Substitutions in an antibody Fv against a DUF4625 protein

The target was a DUF4625 domain-containing protein from Flavobacteriaceae: MMIMRKYALIFIFFFSLLTSCSLDDNTNEYDYYLEILPIESVDVPTQFVHGETYEISMTYTKPSPCYQFNDFIYEINGSERTVAIVNTVYYNGESNCIGDEEEITVSFNFSVLGHDTYVFKFFQGEDSQGIDQYYIVEVPVVDE

The starting Fv, numbered sequentially along each chain, was: VH: QVQLQESGPGLVKPSQTLSLTCSFSGFSISSLLYYYGWIRQPSGKGLEWLAYIFLTRDIQYNPSLKSRLTISKDTSKNQVSLKITSVTAADTAVYFCARWRRRKPSYWGQGTLVTVSS VL: DIQMTQSTSSLSASVGDRVTITCRASQRIDKYVAWYQQKPGKAVKLLIYYASNLQSGVPSRFSGSGSGTDYTLTISSLQQEDFATYFCQQALSQTITFGQGTKLEIK

A model of the two together, with the target as the first chain:
């Protein structure tokens, strides 16, 4: 899913570079920024088998057409995993940031190397007081 | 409560390297959700952003100073550092460290004066 | 880089006046603007973030507004302690930039 979107962006960049040969080394005239977006729902197994690899899926809302998935924040602290979604927001005179929201599902693979219960903390934005909120999912590990 | 405190040499000779450290208390900089960076203010002048570090590897520098700047983060010491090489009198300023996140209030240190003089 | 321009470098006003300080960005910045107060020899104090959100502990006489490229800081009834220099800052770009400052002086 992510691979196809990245390739589309690469194709656009390549075409633009071919038309602007005199300024290619000084081409960072586009401003972009990174934004962390709240995870709205997750698809996580109810248990892990030690040694197996699982796809962990997350769904978020892309606020406008300017947003593109960039990467995950993935912090490890013992058996805890804190996960957040980073988007790149392309802001130049050619982008239209006015448009419909879109639900996006992204995933990563998780290999179960430990035996203790994993605790996933999925970032869900801030409450009205600006305090970060997390959806917490505990996934026990079994042997075969 | 989050507190930031800059530490620096006070006086540096021209052509030397200026090293600054920002110590955090009440907050762990192991968090990848925030921008950590440096701003300076020459006497009687405006504020000039110098550098930030975001995520593990998103490092950016002010283009006019980029070749002389290095920002780093040491999570074990809870410190963010900035080096400026080949300093001149133009680098005399109050140096601030800050932590920010978009749509959230920024937190700044009190600033530390660095004078570049022979 | 996104340049922030405060066209007024100095502004004279009296206690009780309504004061408006303006800031213009070189491109649309979608409300990613903050306002700071600084007195001589003092640290920078955040007043407003995300165009209109008042920072905790800042008096309600301070307010922010604007959209697109044009943003304002308003002090509804100027107090003696409000004489200071005011800066705007954009946070749309990863390379944050600041306005040159507007010094608010006693008339």

Every structure and effect on binding described here came from computation, not from experiment.

1. The first candidate combined heavy-chain R102V with light-chain S93N. Arg102, in CDR-H3, had lain against target Tyr33, hydrogen-bonded to the Leu34 backbone and formed a salt bridge with Glu35, while Ser93 had only grazed Tyr33. Computed binding stayed about level, and the starting design remained the current lead. In a shifted pose, both new residues touched target Tyr33, and Val102 also met Glu35. The new contacts may have offset the lost polar ones.

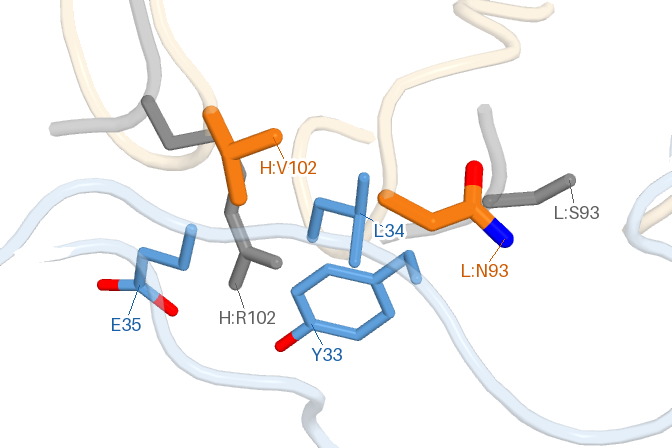
Heavy-chain R102V and light-chain S93N are shown with old side chains gray, new ones orange and target Tyr33, Leu34 and Glu35 blue, the old binder overlaid on the new pose. Each close-up shows one of several predicted models, with close polar atoms joined by dashes; the text follows the consensus of the predictions, so the two can differ.

2. Heavy-chain Y35R and D58N replaced two residues near target Leu34, which Tyr35 had brushed and Asp58 had rested against. Predicted affinity decreased. No reliable pose emerged, so contacts could not explain the loss or assign it to either substitution.

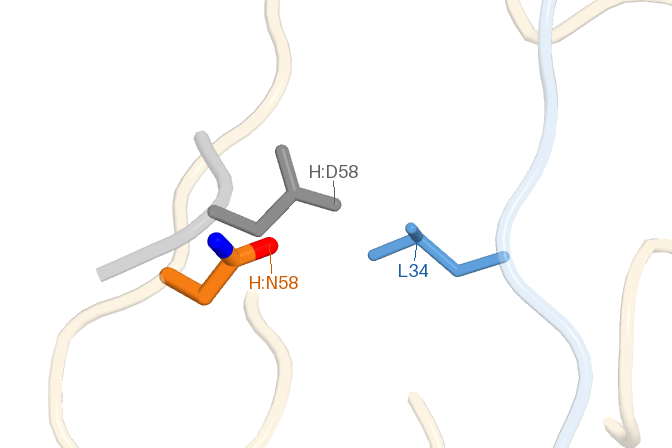
Heavy-chain D58N is shown beside target Leu34, with the variant placed on the earlier pose.

3. Heavy-chain R102T was paired with light-chain A91L. Arg102 had engaged target Tyr33, Leu34 and Glu35, whereas Ala91 had no consistent contact. The result was a large predicted gain, and this candidate became the current lead. Thr102 only skimmed Glu35, and Leu91 found no lasting partner. The pose moved, however, and heavy-chain Tyr34, Arg57 and Arg103 reached target Asp132, Asn70 and Tyr33, respectively. Reseating the Fv probably helped, though this pair alone could not show which substitution was responsible.

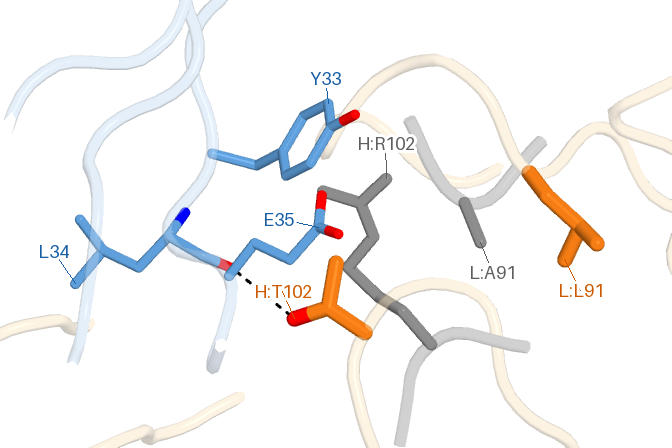
Heavy-chain R102T and light-chain A91L appear with target Tyr33, Leu34 and Glu35.

4. Light-chain Q94R changed a CDR-L3 glutamine that had leaned on target Tyr32 and Tyr33. It was predicted to be harmless, without benefit, and was not kept. Arg94 retained that packing, hydrogen-bonded to target Tyr32 and formed a salt bridge with Asp31. The cost of stripping water from the charged groups may have cancelled these additions.

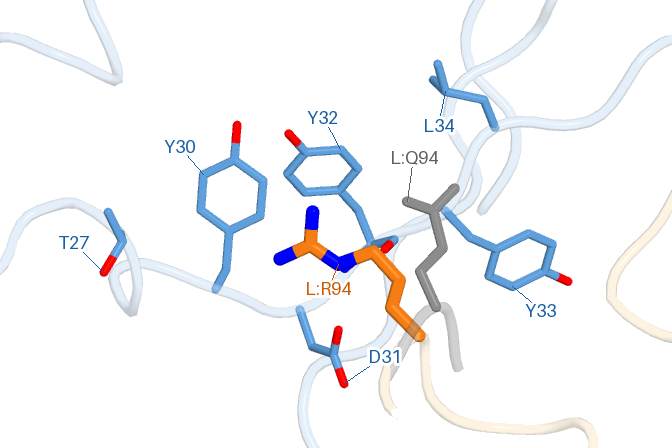
Light-chain Q94R appears with target residues including Asp31, Tyr32 and Tyr33.

5. Heavy-chain S31M and T102I altered residues that had lightly touched target Glu75 and Glu35, respectively. Computed binding went down sharply. Met31 settled against target Ile131 and Asp132, and Ile102 against Tyr33. As the pose changed, heavy-chain Leu33 left target Ile73 and heavy-chain Tyr34 lost its bond to Asp132. Either larger side chain could have displaced CDR-H1.

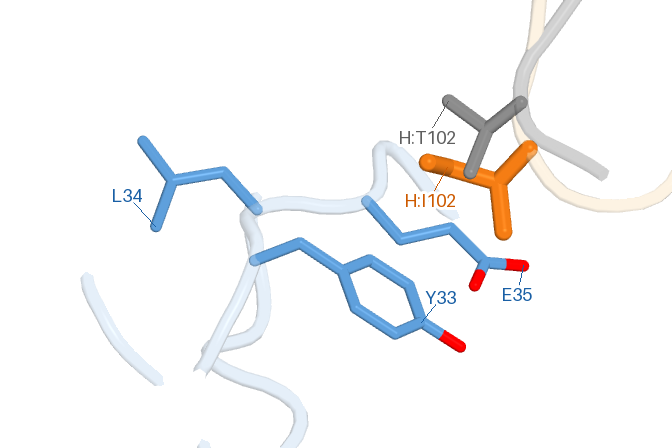
Heavy-chain T102I appears with target Tyr33, Leu34 and Glu35, the old binder overlaid on the new pose.

6. Heavy-chain L33F replaced a CDR-H1 leucine that had sat against target Ile36, Ile73 and Tyr134. Predicted affinity increased, making this the current lead. Phe33 kept those partners and added Ala84 and Phe123, suggesting that its ring covered this hydrophobic patch on the target's strands more fully. In the adjusted pose, heavy-chain Val2 and Arg99 reached target Gly130, while heavy-chain Leu32 let go of Ile73 and Glu75.

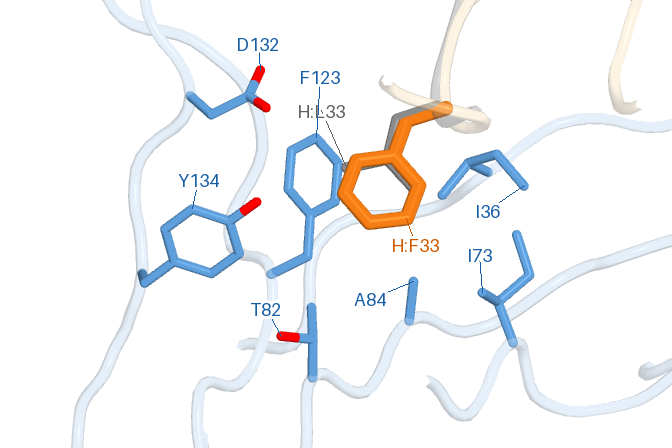
Heavy-chain L33F is shown in an overlay with target residues including Ile36, Ile73, Ala84, Phe123 and Tyr134.

7. Heavy-chain R99H exchanged a CDR-H3 arginine that had hydrogen-bonded to the backbone of target Gly130. By the model, this candidate was far less likely to bind. His99 made no stable contact, the pose shifted, and heavy-chain Val2 and Tyr34 parted from target Gly130 and Asp132, respectively. Histidine was probably too short to hold that part of the target.

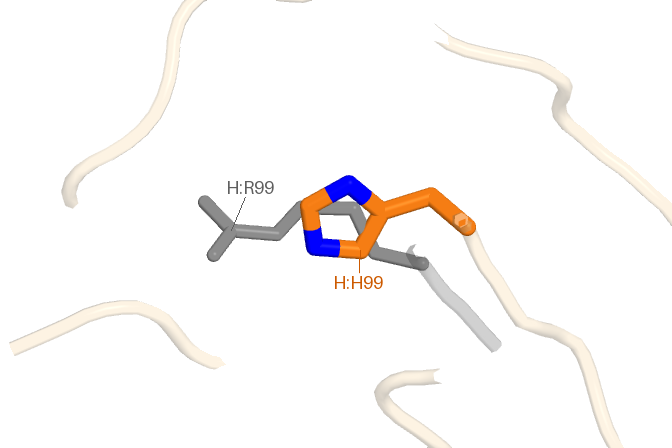
Heavy-chain R99H is shown in an overlay, with no target residue close enough to draw.

8. Heavy-chain F33R and K104R came together. Phe33 had occupied the hydrophobic patch, and Lys104 had no persistent contact. A large predicted loss followed. In a changed pose, Arg33 bonded to the target's Ile36 backbone, touched Phe123 and paired with Glu126, but abandoned Ile73, Ala84 and Tyr134. Arg104 remained unengaged. Lost nonpolar packing was the likeliest cause, although the substitutions were not tested separately.

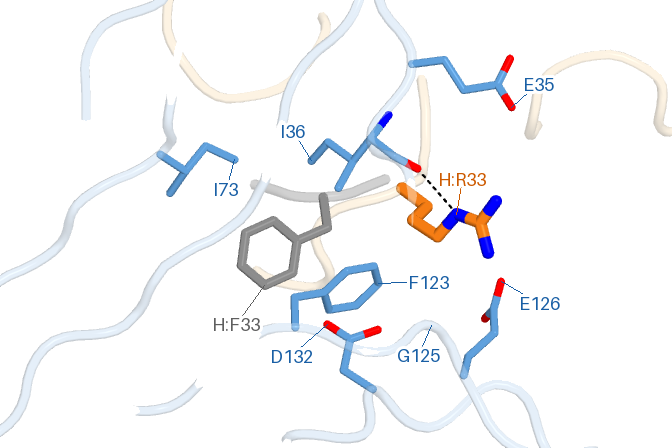
Heavy-chain F33R appears with target residues including Ile36, Ile73, Phe123 and Glu126.

9. Heavy-chain R57N changed a CDR-H2 arginine that by now had no regular partner on the target. Computed binding went up, and the candidate became the current lead. Asn57 had no regular partner either, and light-chain Arg28 lost a hydrogen bond to target Ser95. The contacts did not explain the gain.

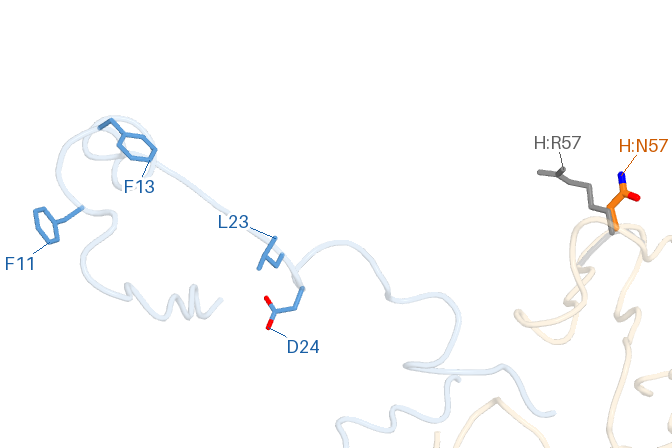
Heavy-chain R57N appears with target Phe11, Phe13, Leu23 and Asp24.

10. Heavy-chain T102R restored the original arginine where threonine had been resting against target Glu35. The substitution was predicted to be harmful. Arg102 touched target Tyr33 and Glu35, but the pose moved, and heavy-chain Arg101 and Arg103 lost their packing against Ile36 and Tyr33, respectively. New salt bridges elsewhere did not compensate. This isolated change suggested that threonine let the neighbouring CDR-H3 residues sit better.

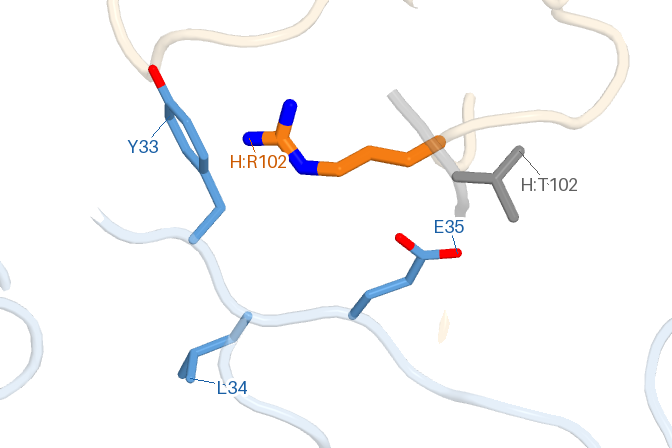
Heavy-chain T102R appears with target Tyr33, Leu34 and Glu35.

11. Heavy-chain T102R was next joined by light-chain Q94R. Thr102 had contacted target Glu35, while Gln94 had bonded to the target's Tyr32 backbone and lain against Tyr33. Predicted affinity decreased. Arg94 kept those contacts and added others with target Tyr32 and Tyr91. Arg102 met Tyr33, and its two neighbours again lost their packing. Given the single substitutions, T102R probably accounted for the decline.

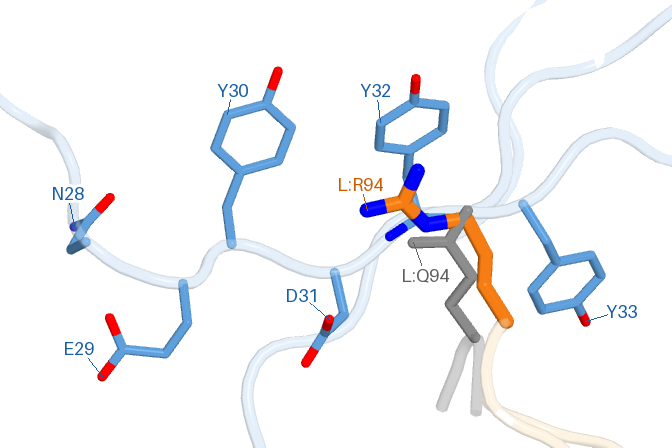
Light-chain Q94R appears with the target stretch from Asn28 to Tyr33.

12. Light-chain Y32I replaced a CDR-L1 tyrosine that had hydrogen-bonded to target Ser64 and the Cys97 backbone while lying against Cys97. Computed binding went down. Ile32 held no lasting contact, and light-chain Ser93 slipped off target Tyr91. Isoleucine presumably lacked both the reach and the hydroxyl needed to engage these target loops.

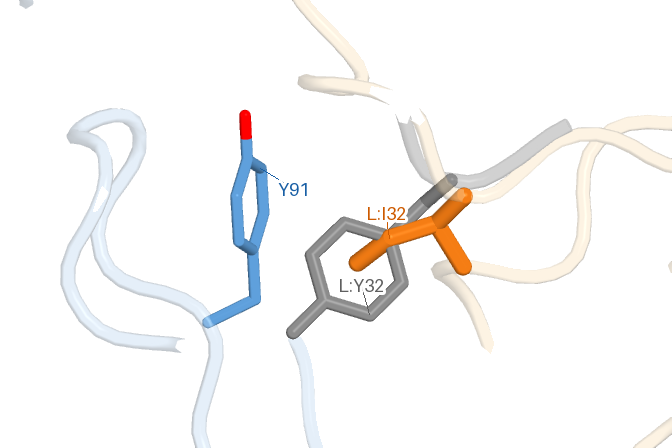
Light-chain Y32I is shown in an overlay with target Tyr91.

13. Heavy-chain Y107H altered a CDR-H3 tyrosine that had bonded to the backbone of target Ser128 and Gly130 and rested on Gln129 and Gly130. The predicted loss was large. His107 preserved none of these contacts, and in the shifted pose heavy-chain Val2 also detached from target Gln129 and Gly130. The smaller ring apparently could not secure this turn.

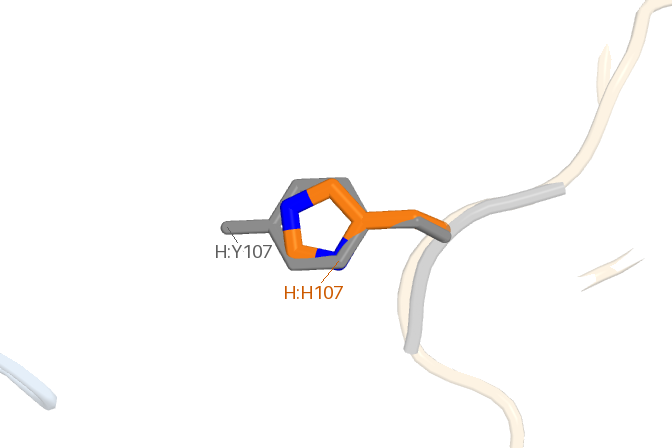
Heavy-chain Y107H is shown in an overlay, with no target residue near enough to include.

14. Heavy-chain T102R was combined with light-chain V33L. Thr102 had touched target Glu35, and Val33 had no consistent contact. The model made this candidate less likely to bind than the current lead. Light-chain Leu33 stayed unengaged, Arg102 moved to target Tyr33, and heavy-chain Arg101 and Arg103 lost packing as salt bridges formed. The resemblance to candidate 10 pointed to T102R.

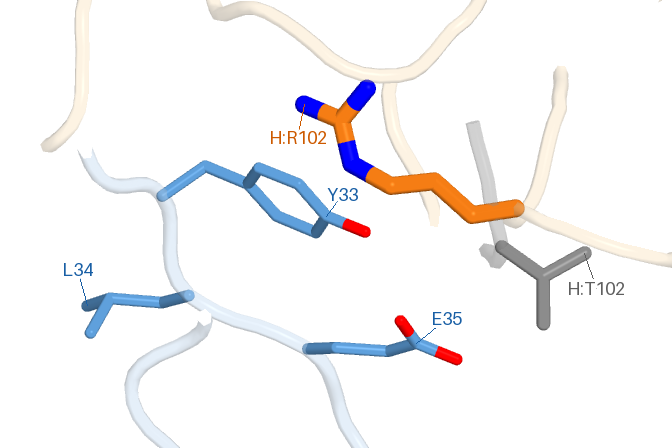
Heavy-chain T102R is shown beside target Tyr33, Leu34 and Glu35.

Candidate 9 was the best overall, with a large predicted gain over the start. It carried heavy-chain L33F, R57N and R102T and light-chain A91L: VH: QVQLQESGPGLVKPSQTLSLTCSFSGFSISSLFYYYGWIRQPSGKGLEWLAYIFLTNDIQYNPSLKSRLTISKDTSKNQVSLKITSVTAADTAVYFCARWRTRKPSYWGQGTLVTVSS VL: DIQMTQSTSSLSASVGDRVTITCRASQRIDKYVAWYQQKPGKAVKLLIYYASNLQSGVPSRFSGSGSGTDYTLTISSLQQEDFATYFCQQLLSQTITFGQGTKLEIK

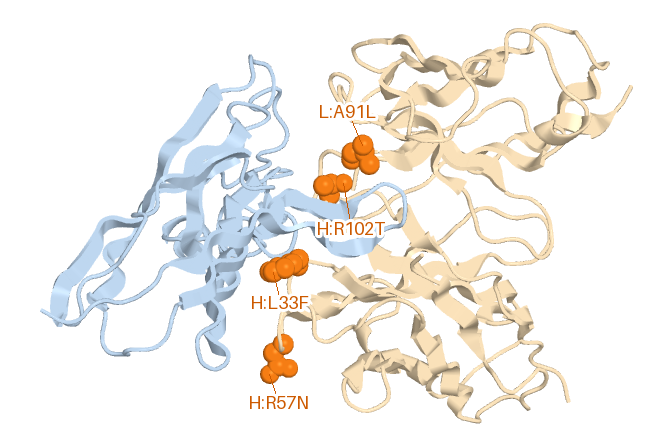
The final complex shows the target in pale blue and the binder in pale orange, with side chains that differ from the start as orange spheres.

Against this target, the predictions favored a large nonpolar ring at heavy-chain position 33, covering target Ile36, Ile73, Ala84, Phe123 and Tyr134. They also favored the long hydrogen-bonding side chains of heavy-chain Arg99 and Tyr107 at the target's Ser128 to Gly130 turn, and light-chain Tyr32 at target Ser64 and Cys97. Heavy-chain Tyr34 and Arg101 supported the modelled interface at target Asp132 and Glu126, but were never varied.

At heavy-chain position 102, beside target Glu35, small polar threonine was preferred to arginine, while valine and isoleucine were tried only in pairs. Asparagine was preferred at heavy-chain position 57 for no evident reason, and the contribution of light-chain Leu91 was never isolated.

The predictions argued against shortening the side chains that reached the target's backbone at heavy-chain positions 99 and 107 and light-chain position 32, and probably against putting a charge on the hydrophobic patch. Extra salt bridges were no guarantee of a predicted gain, especially when existing packing was lost along the way.